Nanobody substitutions against a dinitrogenase iron-molybdenum cofactor biosynthesis protein

A phenylalanine on a β-strand marks this site on the target, a dinitrogenase iron-molybdenum cofactor biosynthesis protein. Nearby lie a leucine-bearing loop and a helix with two glutamates.

Target sequence: MKIAIPSEGKELGSPVCRFFGRTSFFIIADTDTLEFQVLDNDASAAQGGAGVKAAQTVADSGVQAVVTFHCGENAAEVLEGADIKLYKAVAGTIAELIEKYKNGVLQELTEIHPGYHDHG

Starting nanobody: QVQLVESGGGLVQPGGSLRLSCAASGIILSDYYPGWYRQAPGKQRELVARSVSDGYKFYADSVKGRFTISRDNDKSTVYLQMNSLKPEDTAVYYCNILGKSPGGEWSDSSWGQGTQVTVSS

In silico complex, binder last:
């Protein structure tokens, strides 16, 4: 299955980025093989609606889940509307988070922050 | 061209050990995440181990604590040390590598031809 994780860099050894809409990259990974794709996040420079634009990009990549520290209410609506599950990230590398997701140890992300992220 | 050649398979009794080797040519091994897969008859190929860095290695639950992936970048060789072997470890084992920094495309994946491991009393 494929998941998306906001990333500070372009490698599986990169740290998970704490920002969803403003992350520079998303790592799209196959959790069974660790094959992956790096998406540059154009929304990171957006004047408004960065979270929604990032969520649309992630939804278009065909992932079944997102692992992130935070997600704004409007971005979460986009992802949930695409039937994408949200899981709470912990500090670590992309590879470590992929493994935690596979092992079912990540909690569902339930703290959705209205107005926290840039609204356009 | 990338070529991956596995060796070290064979017949071993339960509880025994084997060390698989994969000679990788045509690449700089440090630019890749090497891995080992296995496929038993009638089953899907499964990832057994992958090395992300010296400090982080992924293992399937069924082999944790028994198998160790390693590499020697200077010799361009990937290893799988298999200890405490069980009959359920019987499979063809394949070497695999993934490129570390795929731009907008999926990481490249290259495969070897496989080496048979049979664990039988």
């Amino acid at each position: 299955m494929k998941i998306a994780i906001p990333s500070e860099g372009k490698e599986l050894g990169s740290p998970v980025c704490r920002f969803f809409g403003r992350t520079s990259f998303f790592i799209i990974a196959d959790t069974d093989t660790l094959e992956f794709q790096v998406l540059d996040n154009d929304a990171s420079a957006a004047q408004g609606g960065a979270g929604v634009k990032a969520a649309q990009t992630v939804a278009d990549s065909g992932v079944q889940a997102v692992v992130t520290f935070h997600c704004g209410e409007n971005a979460a609506e986009v992802l949930e509307g695409a039937d994408i599950k949200l899981y709470k990230a912990v500090a670590g590398t992309i590879a470590e988070l992929i493994e935690k997701y596979k092992n079912g140890v990540l909690q569902e992300l339930t703290e959705i922050h209205p107005g926290y992220h840039d609204h356009g | 061209q990338v070529q991956l050649v596995e060796s070290g398979g064979g017949l071993v009794q339960p509880g025994g050990s084997l060390r698989l080797s994969c000679a990788a040519s045509g690449i700089i091994l440090s630019d890749y995440y090497p891995g080992w897969y296995r496929q038993a008859p009638g089953k899907q190929r499964e990832l057994v181990a992958r090395s992300v860095s010296d400090g982080y290695k992924f293992y399937a639950d069924s082999v944790k604590g028994r198998f160790t992936i390693s590499r020697d970048n200077d010799k361009s060789t990937v290893y799988l040390q298999m200890n405490s072997l069980k009959p359920e470890d019987t499979a063809v084992y394949y070497c695999n590598i993934l490129g570390k920094s795929p731009g907008g495309e999926w990481s490249d994946s290259s495969w070897g031809q496989g080496t048979q491991v049979t664990v039988s009393s």

Numbering runs sequentially along each chain, not by an antibody scheme. All structures and binding outcomes here are computed rather than measured. Each variant places substitutions in the incumbent, the best binder so far, within its binding loops CDR1, CDR2 and CDR3.

The first variant makes L98→V, G99→I, P102→W and G104→V in CDR3. L98 rests against target E35, and G104's backbone hydrogen-bonds to target Q37. Grafting these onto the incumbent greatly loosens its predicted grip. No reliable pose emerges, so contacts cannot identify the cause.

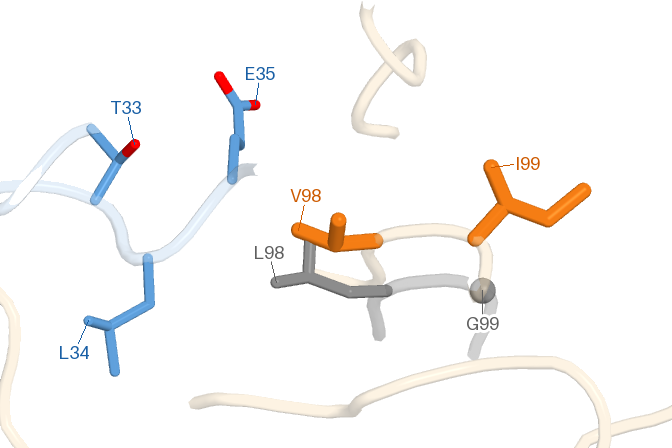
L98→V and G99→I near target T33, L34 and E35, with old side chains gray, new ones orange and target residues blue. Only one of the repeated predictions is pictured each time, with dashes for its possible hydrogen bonds; the text follows the consensus of the predictions, so the two can differ.

Next come Y56→M, F58→W and K100→P. In CDR2, Y56 lies along target helix residues A95, E96 and E99, hydrogen-bonding to the last, while F58 meets target L34 and K102. The set appears strongly unfavorable to predicted binding. The pose is uncertain, but tryptophan may be too bulky between strand and helix.

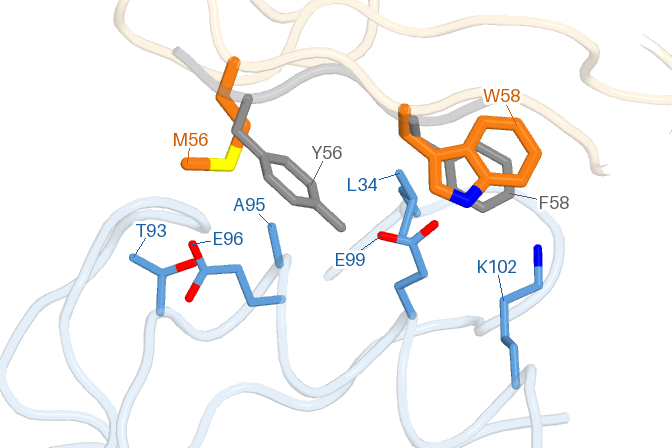
F58→W and Y56→M, overlaid on the incumbent's pose, near target L34, A95, E99 and K102.

P102→R, E105→S and W106→P include the CDR3 tryptophan that spans target K2, I28, E35, F36 and Q37. They weaken predicted binding. No dependable pose results; proline probably cannot cover the surface that the broad indole ring does.

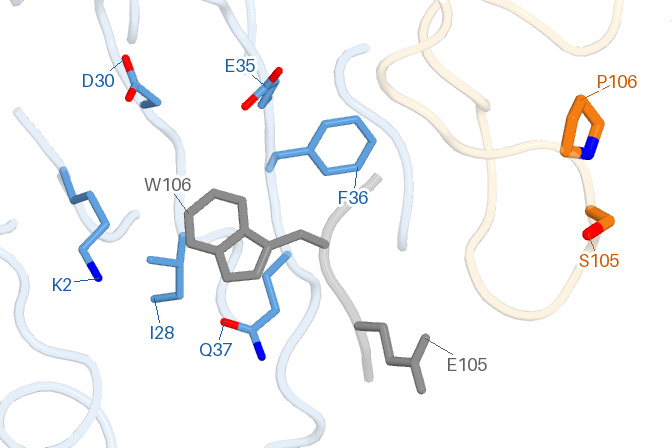
W106→P and E105→S, overlaid on the incumbent's pose, near target K2, I28 and E35 to Q37.

Another variant combines Y33→W, G103→D and S107→N. Y33 in CDR1 touches target L12 and F36 and hydrogen-bonds to the L12 backbone, while S107 pairs backbones with target F36. The predicted outcome is a large loss of binding. Placement is unresolved, though larger side chains might crowd target F36.

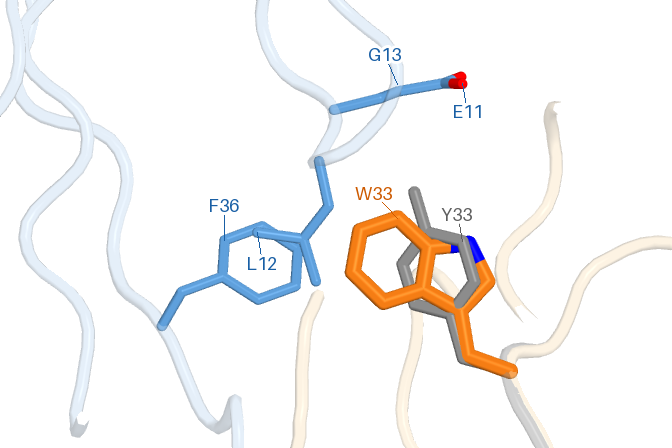
Y33→W, overlaid on the incumbent's pose, near target L12 and F36.

R50→M, Y56→F, G103→N and S107→K alter helix and strand contacts together. R50 in CDR2 hydrogen-bonds to the backbone of target T33 and leans on target L34. Adding them sharply loosens the modelled grip. No convincing pose remains; methionine's inability to replace arginine's hydrogen bond is one possible cause.

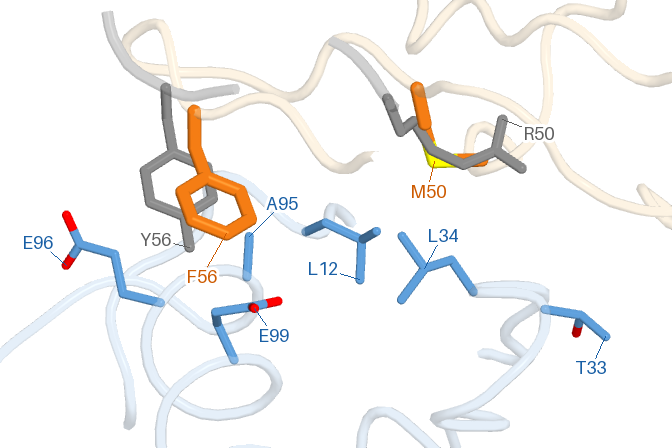
Y56→F and R50→M near target T33, L34, A95 and E99.

R50→L, K100→R, G104→A and S109→V replace the residues bonded to target T33 and Q37, plus two that only graze the target. These seem highly unfavorable to computed binding. The geometry is uncertain, but leucine also lacks arginine's hydrogen-bond donors, which may matter.

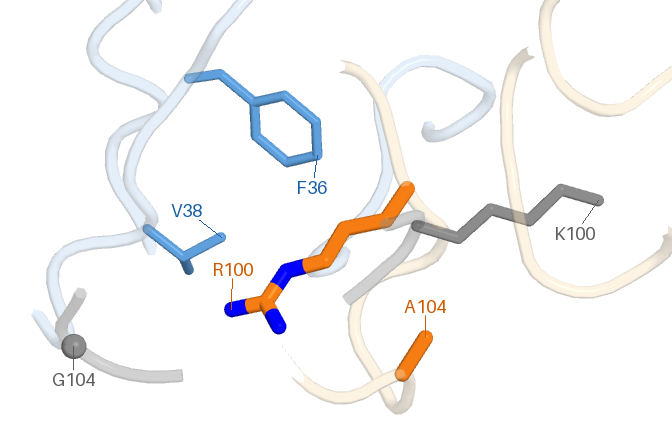
K100→R and G104→A, overlaid on the incumbent's pose, near target F36 and V38.

Y56→D, K100→Q, G104→I and W106→F change both the binder's helix-facing tyrosine and its strand-covering tryptophan. They greatly weaken predicted binding. Without a trustworthy pose, we can only infer that aspartate may repel target E96 and E99 while phenylalanine covers less strand.

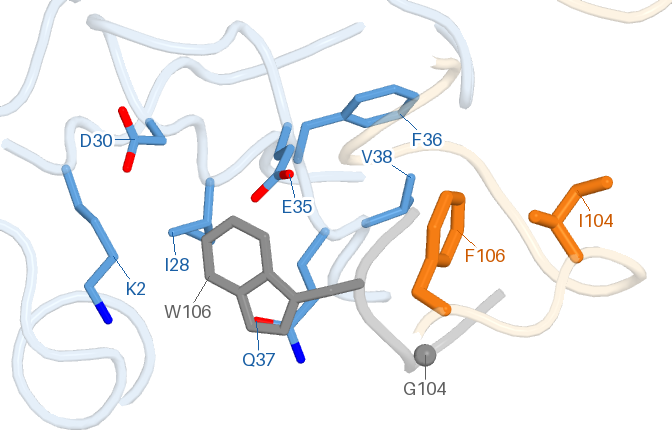
W106→F and G104→I, overlaid on the incumbent's pose, near target I28 and E35 to V38.

Now consider Y56→V, P102→A and G104→P. Y56 bonds to target E99 and G104 to target Q37, while P102 has no steady partner. The outcome is a predicted gain in binding, and this variant becomes the incumbent. V56 touches only target A95, and binder K64 loses its salt bridge to target E99. However, A102 now meets target F36, P104 keeps the Q37 bond, G103 pairs backbones with target V38, and F58 reaches target I98. Moving the proline may shape CDR3 to follow the strand, although no substitution is tested alone.

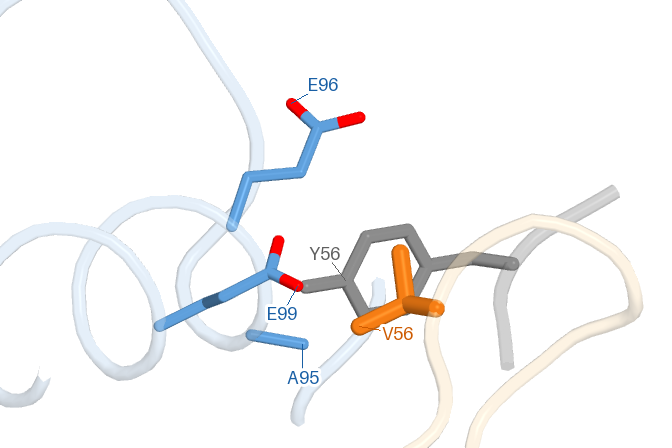
Y56→V near target A95, E96 and E99.

On this background come F58→L, L98→F, G99→S and K100→L. F58 sits among target L34, I98, E99 and K102, and binder L98 against target E35 and F36. Introducing them loosens the predicted grip severely. The pose is unsettled; losing one ring and adding another may spoil the fit at either place.

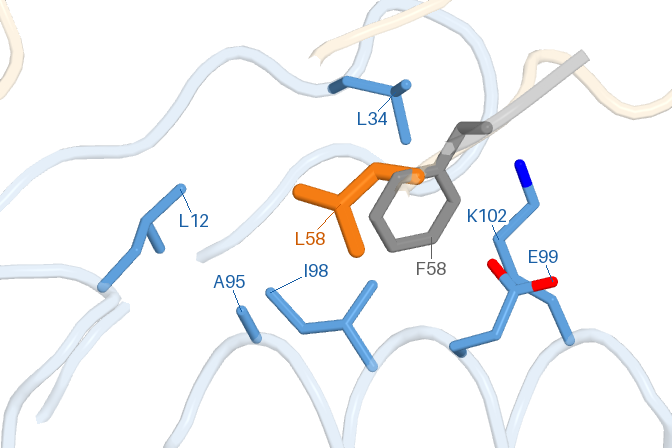
F58→L near target L34, I98, E99 and K102.

V56→F, S107→A and D108→S follow. V56 touches target A95, S107 hydrogen-bonds to target F36, and D108 has no lasting contact. The combination appears strongly favorable to predicted binding and is carried forward. F56 covers target A95, E96 and E99, while A107 keeps the backbone pairing with target F36 without serine's hydroxyl. Binder Y37 gains contact with target T33 and W106 bonds to target Q37, though V52 leaves target L12. Renewed helix coverage plausibly helps, but F56 also appeared in an earlier losing set, so context matters.

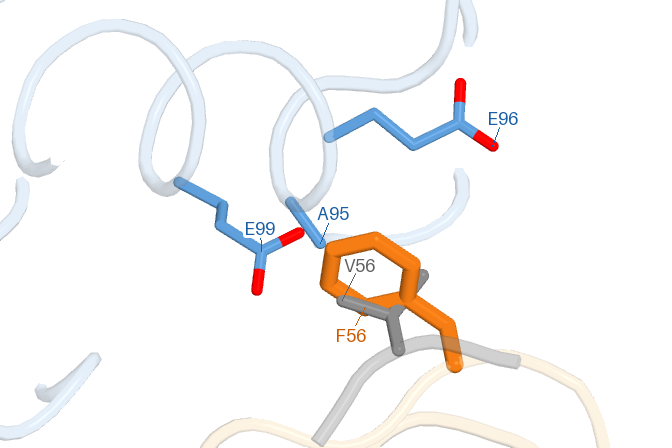
V56→F near target A95, E96 and E99.

Y33→F, R50→I and F56→I replace that helix-covering ring and the side chains bonded to the backbone of target L12 and T33. They weaken modelled binding drastically. No clear pose survives, perhaps because neither F33 nor I50 can supply those hydrogen bonds.

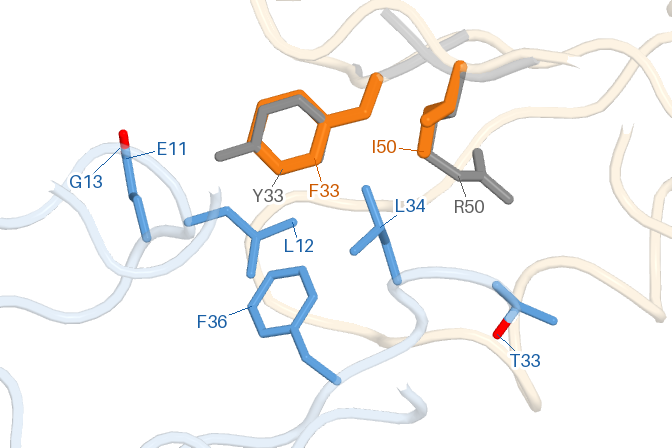
Y33→F and R50→I, overlaid on the incumbent's pose, near target L12, T33, L34 and F36.

F56→N, L98→R and W106→L change the helix contact and two residues lying against target E35 and F36. The computed outcome is a large loss of binding. The arrangement is uncertain, but reduced aromatic coverage and a charge replacing leucine could both contribute.

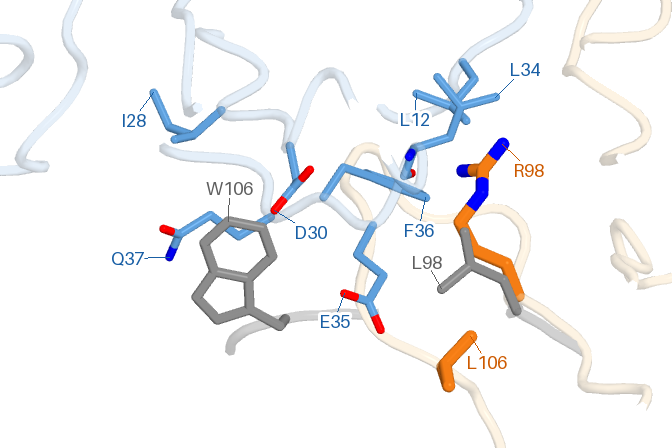
W106→L and L98→R, overlaid on the incumbent's pose, near target I28 and E35 to Q37.

S53→T, G55→S, G99→S and S101→R alter peripheral positions, of which only G99 even brushes the target, at F36. Grafting them on improves the predicted grip, giving a new incumbent. T53 skims target G13 and S99 skims target F36, while S55 and R101 find no steady partner. These contacts do not explain the gain.

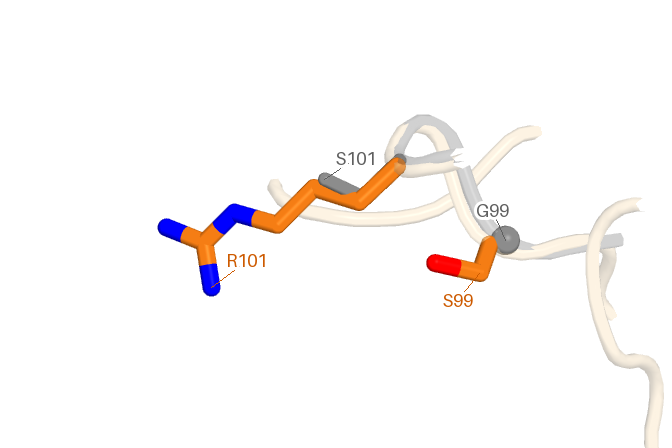
G99→S and S101→R, with no target residue close enough to draw.

Y33→F, V52→Q and F58→I act where Y33 meets target L12 and F36, V52 meets target L12 and A95, and F58 bridges strand and helix. They seem very unfavorable to predicted binding. F33 loses the hydrogen bond and target F36, Q52 touches target L34 and A95, and I58 retains only target E99. Binder L47 and R50 lose their hold on target T33, although S109 gains a bond to target E35. Disturbed hydrophobic packing may shift the whole nanobody.

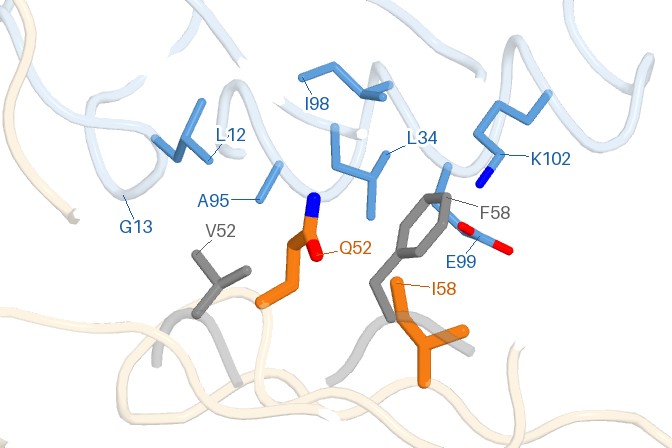
V52→Q and F58→I near target L12, L34, A95, E99 and K102.

F56→R, L98→P, G103→L and W106→E replace three residues lying on the target's helix and strands, plus the glycine paired with target V38. They greatly weaken predicted binding. No reliable pose is found; lost hydrophobic surface and a distorted CDR3 are plausible reasons.

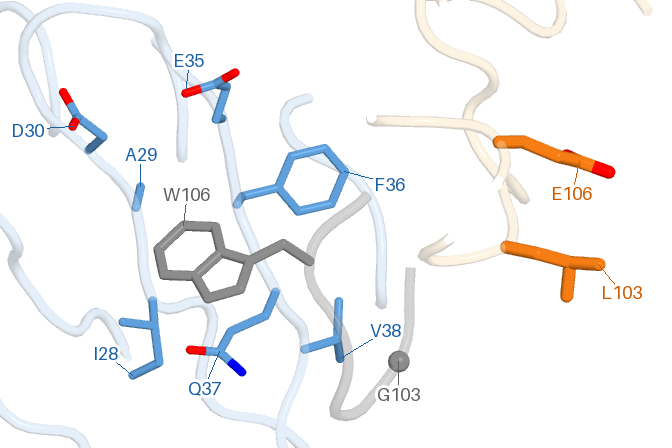
W106→E and G103→L, overlaid on the incumbent's pose, near target I28 and E35 to V38.

The best design overall carries S53→T, G55→S, Y56→F, G99→S, S101→R, P102→A, G104→P, S107→A and D108→S. It is predicted to bind far better than the start, with a confidently modelled interface.

Final nanobody: QVQLVESGGGLVQPGGSLRLSCAASGIILSDYYPGWYRQAPGKQRELVARSVTDSFKFYADSVKGRFTISRDNDKSTVYLQMNSLKPEDTAVYYCNILSKRAGPEWASSSWGQGTQVTVSS

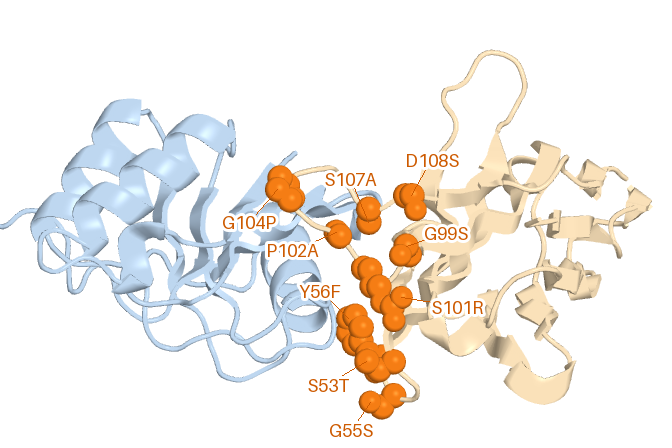
The final complex, with the target pale blue, the binder pale orange and side chains that differ from the start as orange spheres.

The predictions favor a binder whose CDR3 follows target F36, Q37 and V38, making backbone hydrogen bonds through A107, P104 and G103. Around these, they favor a small alanine at binder position 102, leucine at 98 and a broad tryptophan at 106. The target helix suits aromatic rings at binder positions 56 and 58 beside a compact, nonpolar V52, while binder Y33 and R50 supply hydrogen bonds to the target's loop backbones. The predictions disfavor sets that remove those donors, shrink W106, replace F58 or put a charge at binder position 56. Because substitutions always come in groups, each single-position preference remains an inference.